# Side-chain replacements in a nanobody against a CheW-like protein

A strand tryptophan, flanked by nonpolar and charged side chains, marked the site addressed here on a CheW-like domain-containing protein from Solirubrobacterales. All structures and binding effects came from computation, not experiment.

Target: MHDSGRPPDWLDAPAAAVLRDLQGAQPIAELAVVAYRAVDLNGLHLAIAELSEPLPPLEDDLDPETPTEYGGGNWVPRTMTGPRLLVLTADILQEDLAETDAAWAQSRPPCPWHPHPARAAVRDGEAWWVCERDDVPLYRIGRGEVPTRPGPPLSWNTPRRSRRAEKRQYGRERHR

Starting nanobody (VHH): EVQLVESGGGLVQAGGSLRLSCVASGIDISSRTMAWYRQPPGNERDWVATIAGDDTAYADSVKGRFTVSRDNAKNTLYLQMNSLEPEDTATYYCWDFWNNIWGQGTLVTVSS

Folding the sequences together gives this model.
């Protein structure tokens, strides 16, 4: 009871927004975001759980001004804010959701062109879901812009993104 | 049915400016994710810019020179291109993410 609960206010809104994006129009059971105290860190661990009843809020005694050198794994530094907070939260929850039986082998959120999920990134000061293959910002994180269905397959007379890419396994092909 | 029609391309000298338009019909673009892509002659298509709501993102090669915007009353997406370089020569396409629909393209040629 004591070291876990619903995310506190500073993290609750980003976590809820990300979970909504990951579920899209096809919700998966009764998923919720759970926050855990990170021992000896000025931050919180996050995970997704299937819950039949809501958790009480985790009491937050973390200091938003205490510097934290590095976030890692599944935890979020208390000093994290803005678009970077959304992206980090999205990375953590997306990875955790992908390991569940309910979401196994599913692209959440979808890339409209490729059989891989979009990846979270900061672009020009905002948080976006990005096509990892083409490095293209697709839609904003947490703004209700995740499509309810994939678009139709491209069938047009103009040049399109490579047809080979639509049949390839997804991976990191661009940048970085 | 959804249609996107690009216009405003043409021949321009290096350093010049052009504004491309993409008129949408069959959808309301006011809050949708829309994008500009370009395909240089003999090359793969490249992403240029994305707009969603009031937020924008640009490819590094055009950042600071190109501006994407829209006029919701005219249901039209714009690409303002300044300080054009010969490397900007391409057919420019607008793209509707939700319906996965492309326009027919408008050719921009930047001469030295």
């Amino acid at each position: 009871m004591h070291d876990s609960g619903r995310p506190p206010d500073w993290l609750d809104a980003p976590a809820a927004a990300v979970l909504r994006d990951l579920q899209g129009a096809q919700p998966i059971a009764e998923l919720a975001v759970v926050a855990y105290r990170a021992v000896d860190l000025n931050g919180l661990h996050l995970a997704i759980a299937e819950l039949s009843e809501p958790l009480p809020p985790l009491e937050d005694d973390l200091d938003p001004e205490t510097p934290t050198e590095y976030g890692g794994g599944n935890w979020v530094p208390r000093t994290m804010t803005g678009p970077r907070l959304l992206v980090l939260t999205a990375d953590i929850l997306q990875e955790d959701l992908a390991e569940t039986d309910a979401a196994w082998a599913q692209s959440r959120p979808p890339c409209p062109w490729h059989p891989h999920p979009a990846r979270a990134a900061v672009r020009d000061g905002e948080a976006w879901w990005v096509c990892e293959r083409d490095d293209v910002p697709l839609y904003r994180i947490g703004r209700g812009e995740v499509p309810t269905r994939p678009g139709p397959p491209l069938s047009w007379n103009t040049p399109r993104r490579s047809r080979r890419a639509e049949k390839r396994q997804y991976g990191r092909e661009r940048h970085r | 049915e959804v249609q996107l029609v690009e216009s405003g391309g043409g021949l321009v000298q290096a350093g010049g400016s052009l504004r491309l338009s993409c008129v949408a019909s069959g959808i309301d673009i006011s809050s949708r994710t829309m994008a500009w892509y370009r395909q240089p002659p003999g090359n793969e298509r490249d992403w240029v810019a994305t707009i969603a709501g009031d937020d924008t993102a640009y490819a590094d090669s055009v950042k600071g020179r190109f501006t994407v915007s829209r006029d919701n009353a005219k249901n039209t997406l714009y690409l303002q291109m300044n300080s054009l370089e010969p490397e900007d020569t391409a057919t420019y396409y607008c793209w509707d993410f939700w319906n996965n629909i492309w326009g027919q393209g408008t050719l921009v040629t930047v001469s030295s």

Numbering ran sequentially along each chain, without an antibody scheme. Initially, the binder's CDR2 covered that tryptophan, target W128, while CDR3 met target W113, L138, V146 and P147. Each round modified the incumbent, the best design so far, and was judged against it.

## Round 1: W98→N + N100→D

In CDR3, W98 rested on target V146 and P147, while N100 grazed target P152 and P153. Predicted binding was weaker, and the incumbent stayed. The variant could not be placed reliably, perhaps because asparagine lacks the indole's broad nonpolar face.

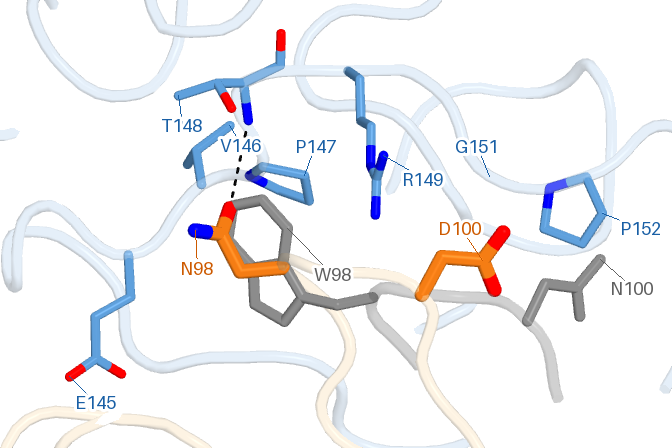
W98→N + N100→D near target V146, P147 and P152, with old side chains gray, new ones orange and target residues blue. Here and below, any dashes link polar atoms that lie close in one sampled model; the text follows the consensus of the predictions, so the two can differ.

## Round 2: A57→G + Y58→F

In CDR2, A57 lay against target W128 and P137, and the Y58 backbone hydrogen-bonded to target D124. The pair was predicted to be harmful and was dropped. No dependable pose emerged; glycine may have removed a useful methyl group and loosened the backbone.

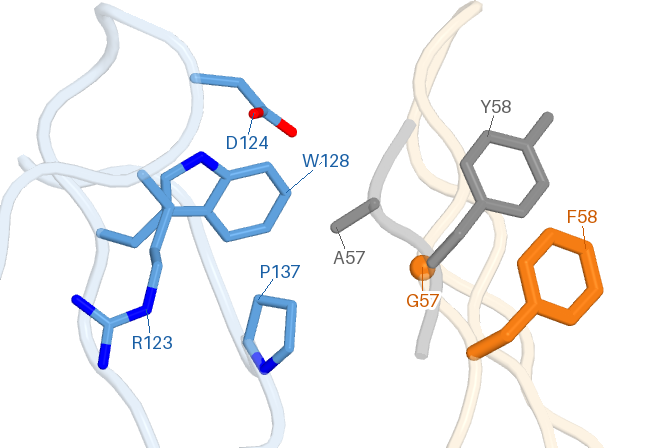
A57→G + Y58→F near target D124, W128 and P137.

## Round 3: W98→N + N100→K

Binder W98, on target V146 and P147, again became asparagine, while the peripheral N100 became lysine. The modelled interface deteriorated, leaving the incumbent in place. Placement was again uncertain. Setbacks with either charge at position 100 suggested the shared tryptophan loss as the cause.

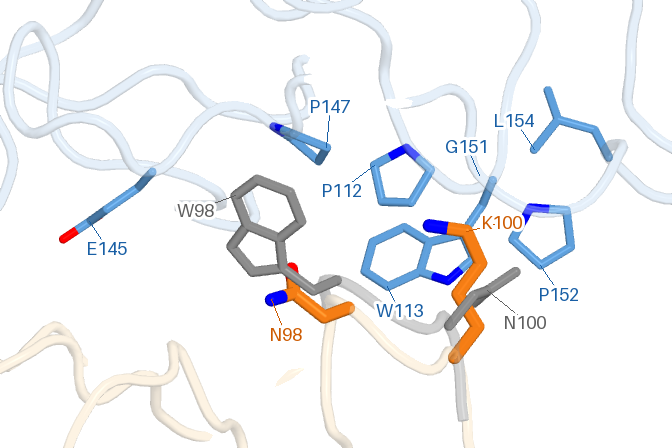
W98→N + N100→K near target W113, P147 and P152.

## Round 4: A57→Y + Y58→F

Binder A57, against target W128 and P137, gained a ring, while Y58, backbone-bonded to target D124, lost its hydroxyl. Predicted binding weakened, and neither was kept. No trustworthy complex resulted. Alanine may have fitted better than either glycine or tyrosine, but Y58→F accompanied both and could also have been responsible.

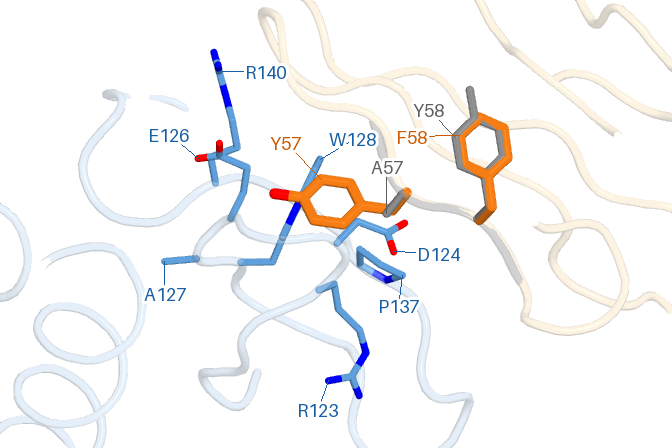
A57→Y + Y58→F, overlaid on the earlier pose, near target D124, W128 and P137.

## Round 5: S31→G + N100→G

S31 in CDR1 had no steady partner, and binder N100 only brushed target P152 and P153. These replacements were predicted to be harmful and were discarded. The pose was unresolved, and the old contacts offered no explanation, although glycines can make loops costlier to order.

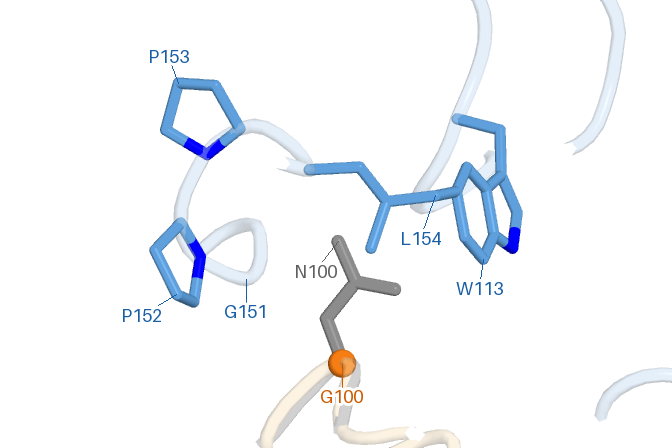
N100→G, overlaid on the earlier pose, near target P152 and P153.

## Round 6: A52→D + D55→S

In CDR2, A52 touched target W128 and R140, with a backbone hydrogen bond to the latter. Binder D55 formed salt bridges with target R140 and R143 but sat near the like-charged E126. Predicted binding was far stronger, and this variant became the incumbent.

In a shifted pose, D52 lay against target W128, hydrogen-bonded to the R140 backbone and formed a salt bridge with R143. S55 hydrogen-bonded to target E126 and R140, and the binder's S31 backbone to R143. Moving the carboxylate probably preserved attraction to the arginines while relieving repulsion from E126.

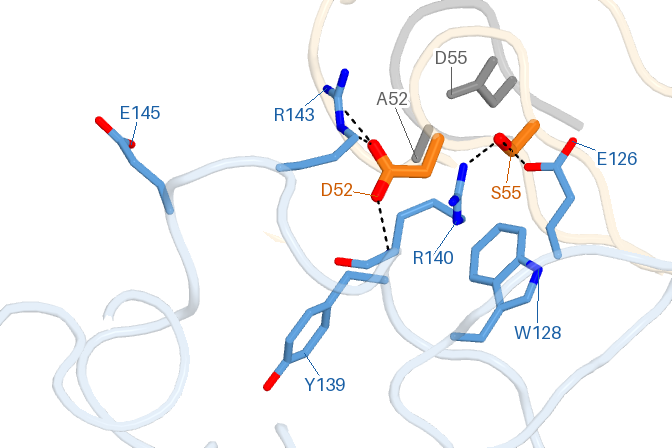
A52→D + D55→S near target E126, W128, R140 and R143.

## Round 7: F97→V + N100→D

F97 in CDR3 contacted target P112, L138, Y139 and P147, while N100 skimmed W113 and the stretch around P152. The modelled interface improved, and both replacements were carried forward.

The binder shifted, with V97 against target W113 and L138 and its backbone hydrogen-bonded to W113. Binder T50 gained packing with target P137, and W98 with Y139; D100 remained marginal. The smaller valine may have let CDR3 settle better, though its effect was not isolated.

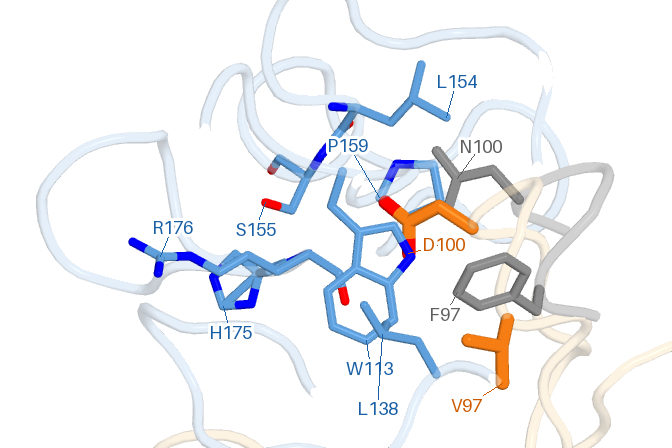
F97→V + N100→D near target W113, L138 and L154, with the old binder overlaid on the new pose.

## Round 8: S55→D + W95→I

Binder S55 hydrogen-bonded to target E126 and touched W128, while W95 in CDR3 leaned on target W113. The combination was predicted to be harmful and was not retained.

D55 formed a salt bridge with target R140 but put negative charge beside E126 again, a plausible penalty. I95 had no steady contact, and the shifted pose lost the V97 hydrogen bond and W98's contact with target Y139.

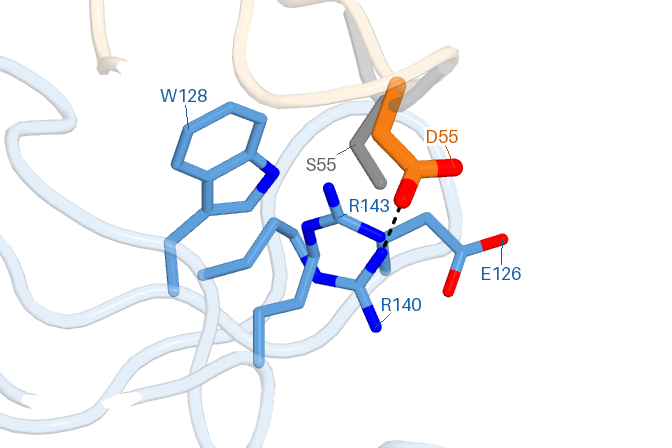
S55→D near target E126, W128 and R140.

## Round 9: T33→E + G53→W

T33 in CDR1 touched target L138 and hydrogen-bonded to its backbone; G53 in CDR2 scarcely reached target R140. Predicted binding was much weaker, so the incumbent stood. The variant had no reliable placement, possibly because the larger side chains crowded the target strand.

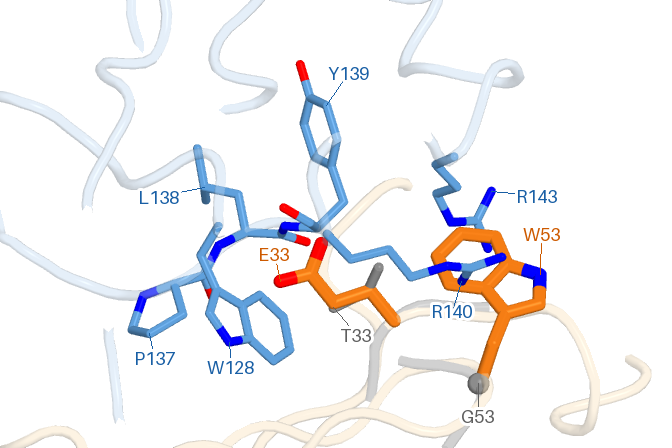
T33→E + G53→W, overlaid on the earlier pose, near target L138, Y139 and R140.

## Round 10: D52→F + V97→N

Binder D52 paired with target R140 and R143 and touched W128 and Y139, while V97 sat against target W113 and L138. The modelled interface deteriorated sharply, and the pair was rejected. No convincing pose remained. Phenylalanine cannot form salt bridges, and asparagine probably suited the nonpolar patch poorly.

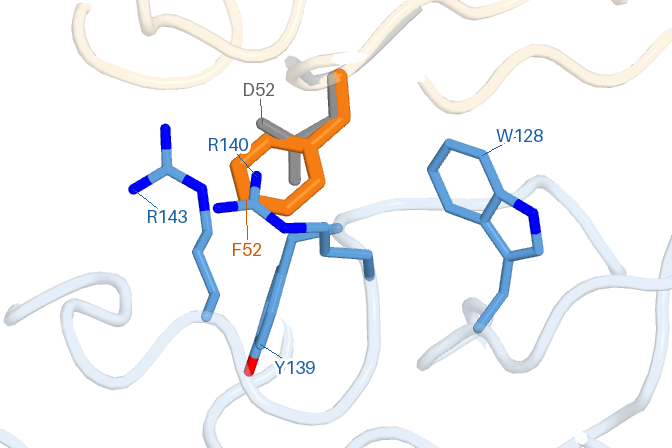
D52→F, overlaid on the earlier pose, near target W128, R140 and R143.

## Round 11: D52→A + V97→F

Binder D52, at the target arginines, and V97, at target W113 and L138, reverted to their starting identities. This was predicted to be very harmful, and the incumbent was kept.

As the pose shifted, A52 held target W128 and R140 without salt bridges, and F97 regained its former partners but lacked the W113 bond. Binder S31 and W98 both lost target R143. Serine at 55 thus appeared insufficient to sustain the earlier gains.

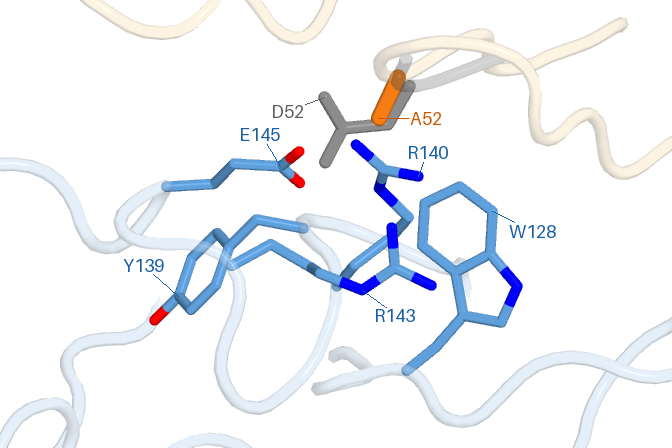
D52→A near target W128, R140 and R143.

## Round 12: T50→I + D52→E

T50 in CDR2 touched target W128 and P137 and hydrogen-bonded to the P137 backbone; D52 engaged the arginines and the R140 backbone. Far weaker predicted binding ruled the pair out. No pose could be assigned confidently. Since charge was conserved, the lost hydroxyl or added bulk was the likelier cause.

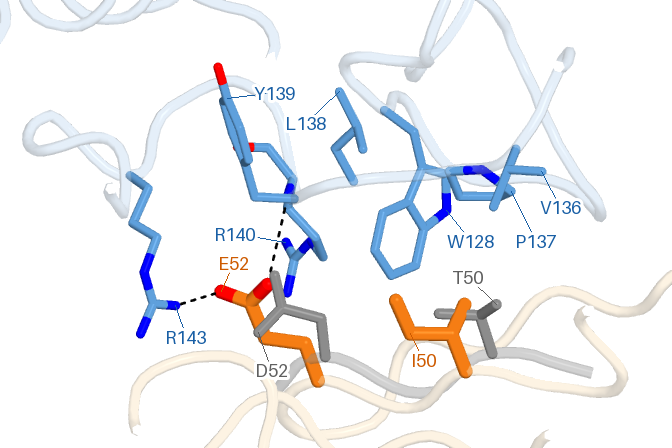
T50→I + D52→E near target W128, P137, R140 and R143.

## Round 13: T33→S + T56→F

Binder T33 bonded to the target L138 backbone, while T56 in CDR2 grazed target D124, E126 and W128. The replacements were predicted to be harmless, without displacing the incumbent.

S33 kept the bond and touched target Y139, suggesting that a small hydroxyl side chain sufficed. F56 remained peripheral. A shift cost V97 its contacts with target W113, with no evident net penalty.

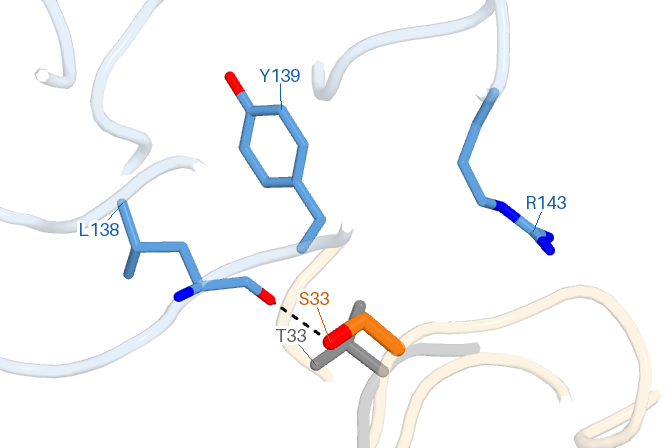
T33→S near target L138, Y139 and R143.

## Round 14: T50→L + G53→A

Binder T50 hydrogen-bonded to the target P137 backbone, and G53 lay at the fringe of target R140. The modelled interface deteriorated greatly, and both replacements were dropped.

L50 touched target W128 and L138 but lacked that bond, while A53 stayed marginal. The shifted binder also lost the hydrogen bonds from T33 and V97. Together with round 12, this suggested that threonine's hydroxyl helped align the binder, though neither round isolated it.

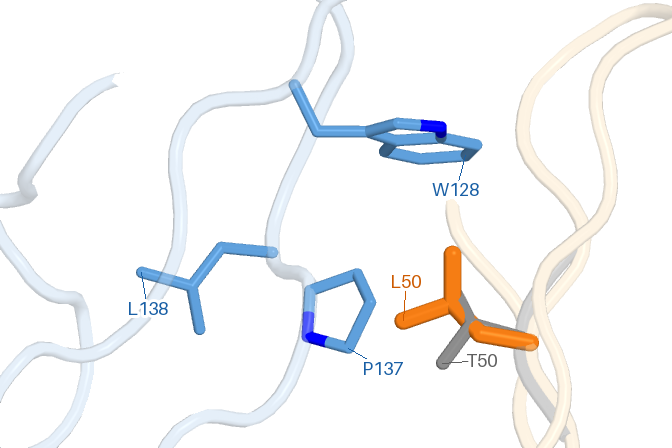
T50→L near target W128, P137 and L138, with the old binder overlaid on the new pose.

## Round 15: W95→R + D100→E

Binder W95 rested on target W113, and D100 brushed target L154 and H175. Predicted binding was essentially unchanged, so the incumbent remained. After a shift, R95 still touched W113, and E100 reached target P152 and L154. Position 95 apparently did not require an aromatic ring.

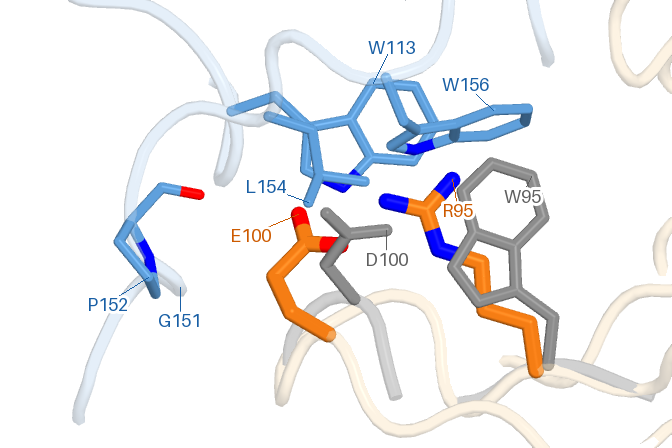
W95→R + D100→E near target W113, P152 and L154, with the old binder overlaid on the new pose.

## Round 16: D54→E + W95→I

D54 in CDR2 had no steady partner, whereas binder W95 contacted target W113. The pair was predicted to be helpful and joined the incumbent.

The pose shifted, but neither new residue held a steady contact, leaving the gain unexplained. Because W95→I also appeared in round 8, that setback more probably reflected S55→D.

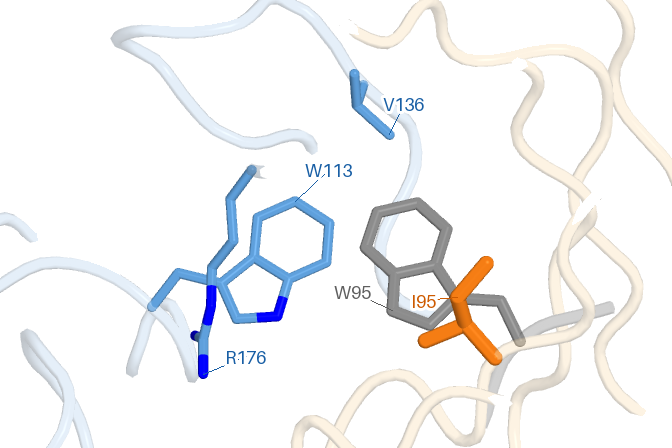
W95→I near target W113, V136 and R176.

## Round 17: W98→N + D100→G

Binder W98 spanned target Y139, R143, E145, V146 and P147, while D100 skimmed target W113 and R174. Predicted binding was weaker, and the variant was set aside.

N98 only hydrogen-bonded to the target E145 backbone, and G100 remained marginal. In the shifted pose, binder S55 gained target R140, while T33 traded L138 for Y139. These polar gains probably could not repay the lost indole packing.

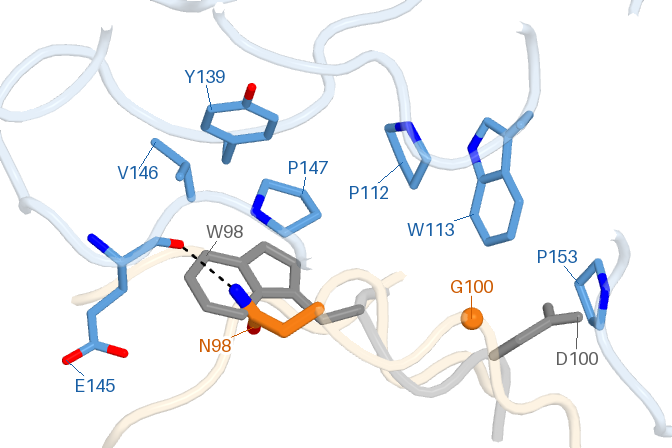
W98→N + D100→G near target Y139, E145, V146 and P147.

## A52→D + D54→E + D55→S + W95→I + F97→V + N100→D

The best design combined rounds 6, 7 and 16. Its interface was modelled with confidence, and predicted binding was far stronger than at the start.

Final nanobody: EVQLVESGGGLVQAGGSLRLSCVASGIDISSRTMAWYRQPPGNERDWVATIDGESTAYADSVKGRFTVSRDNAKNTLYLQMNSLEPEDTATYYCIDVWNDIWGQGTLVTVSS

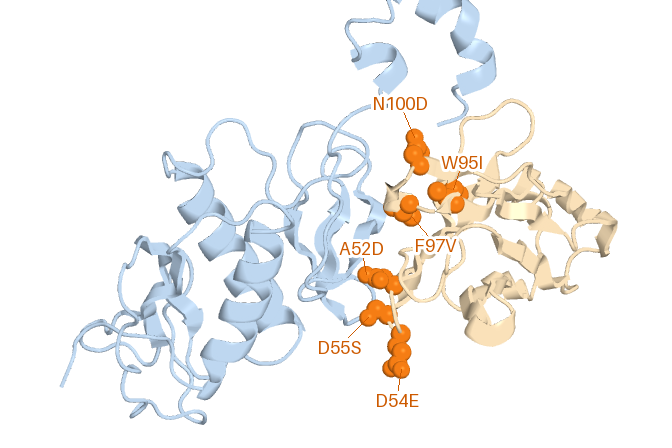
The final complex, with the target pale blue, the binder pale orange and side chains differing from the start as orange spheres.

The predictions favored compact CDR2 residues around target W128: aspartate at 52 facing R140 and R143, neutral serine at 55 beside E126, and alanine at 57. They also favored small hydroxyl side chains at binder 33 and 50 for the backbone of target L138 and P137. In CDR3, they preferred valine at 97 against target W113 and L138, and tryptophan at 98 across Y139, V146 and P147. Binder W47 covered target V136 and P137, while Y58 and K63 held D124.

Although every replacement was tested in a pair, the predictions argued against an acid at 55, larger residues at 52, purely aliphatic ones at 50 and asparagine at 97 or 98.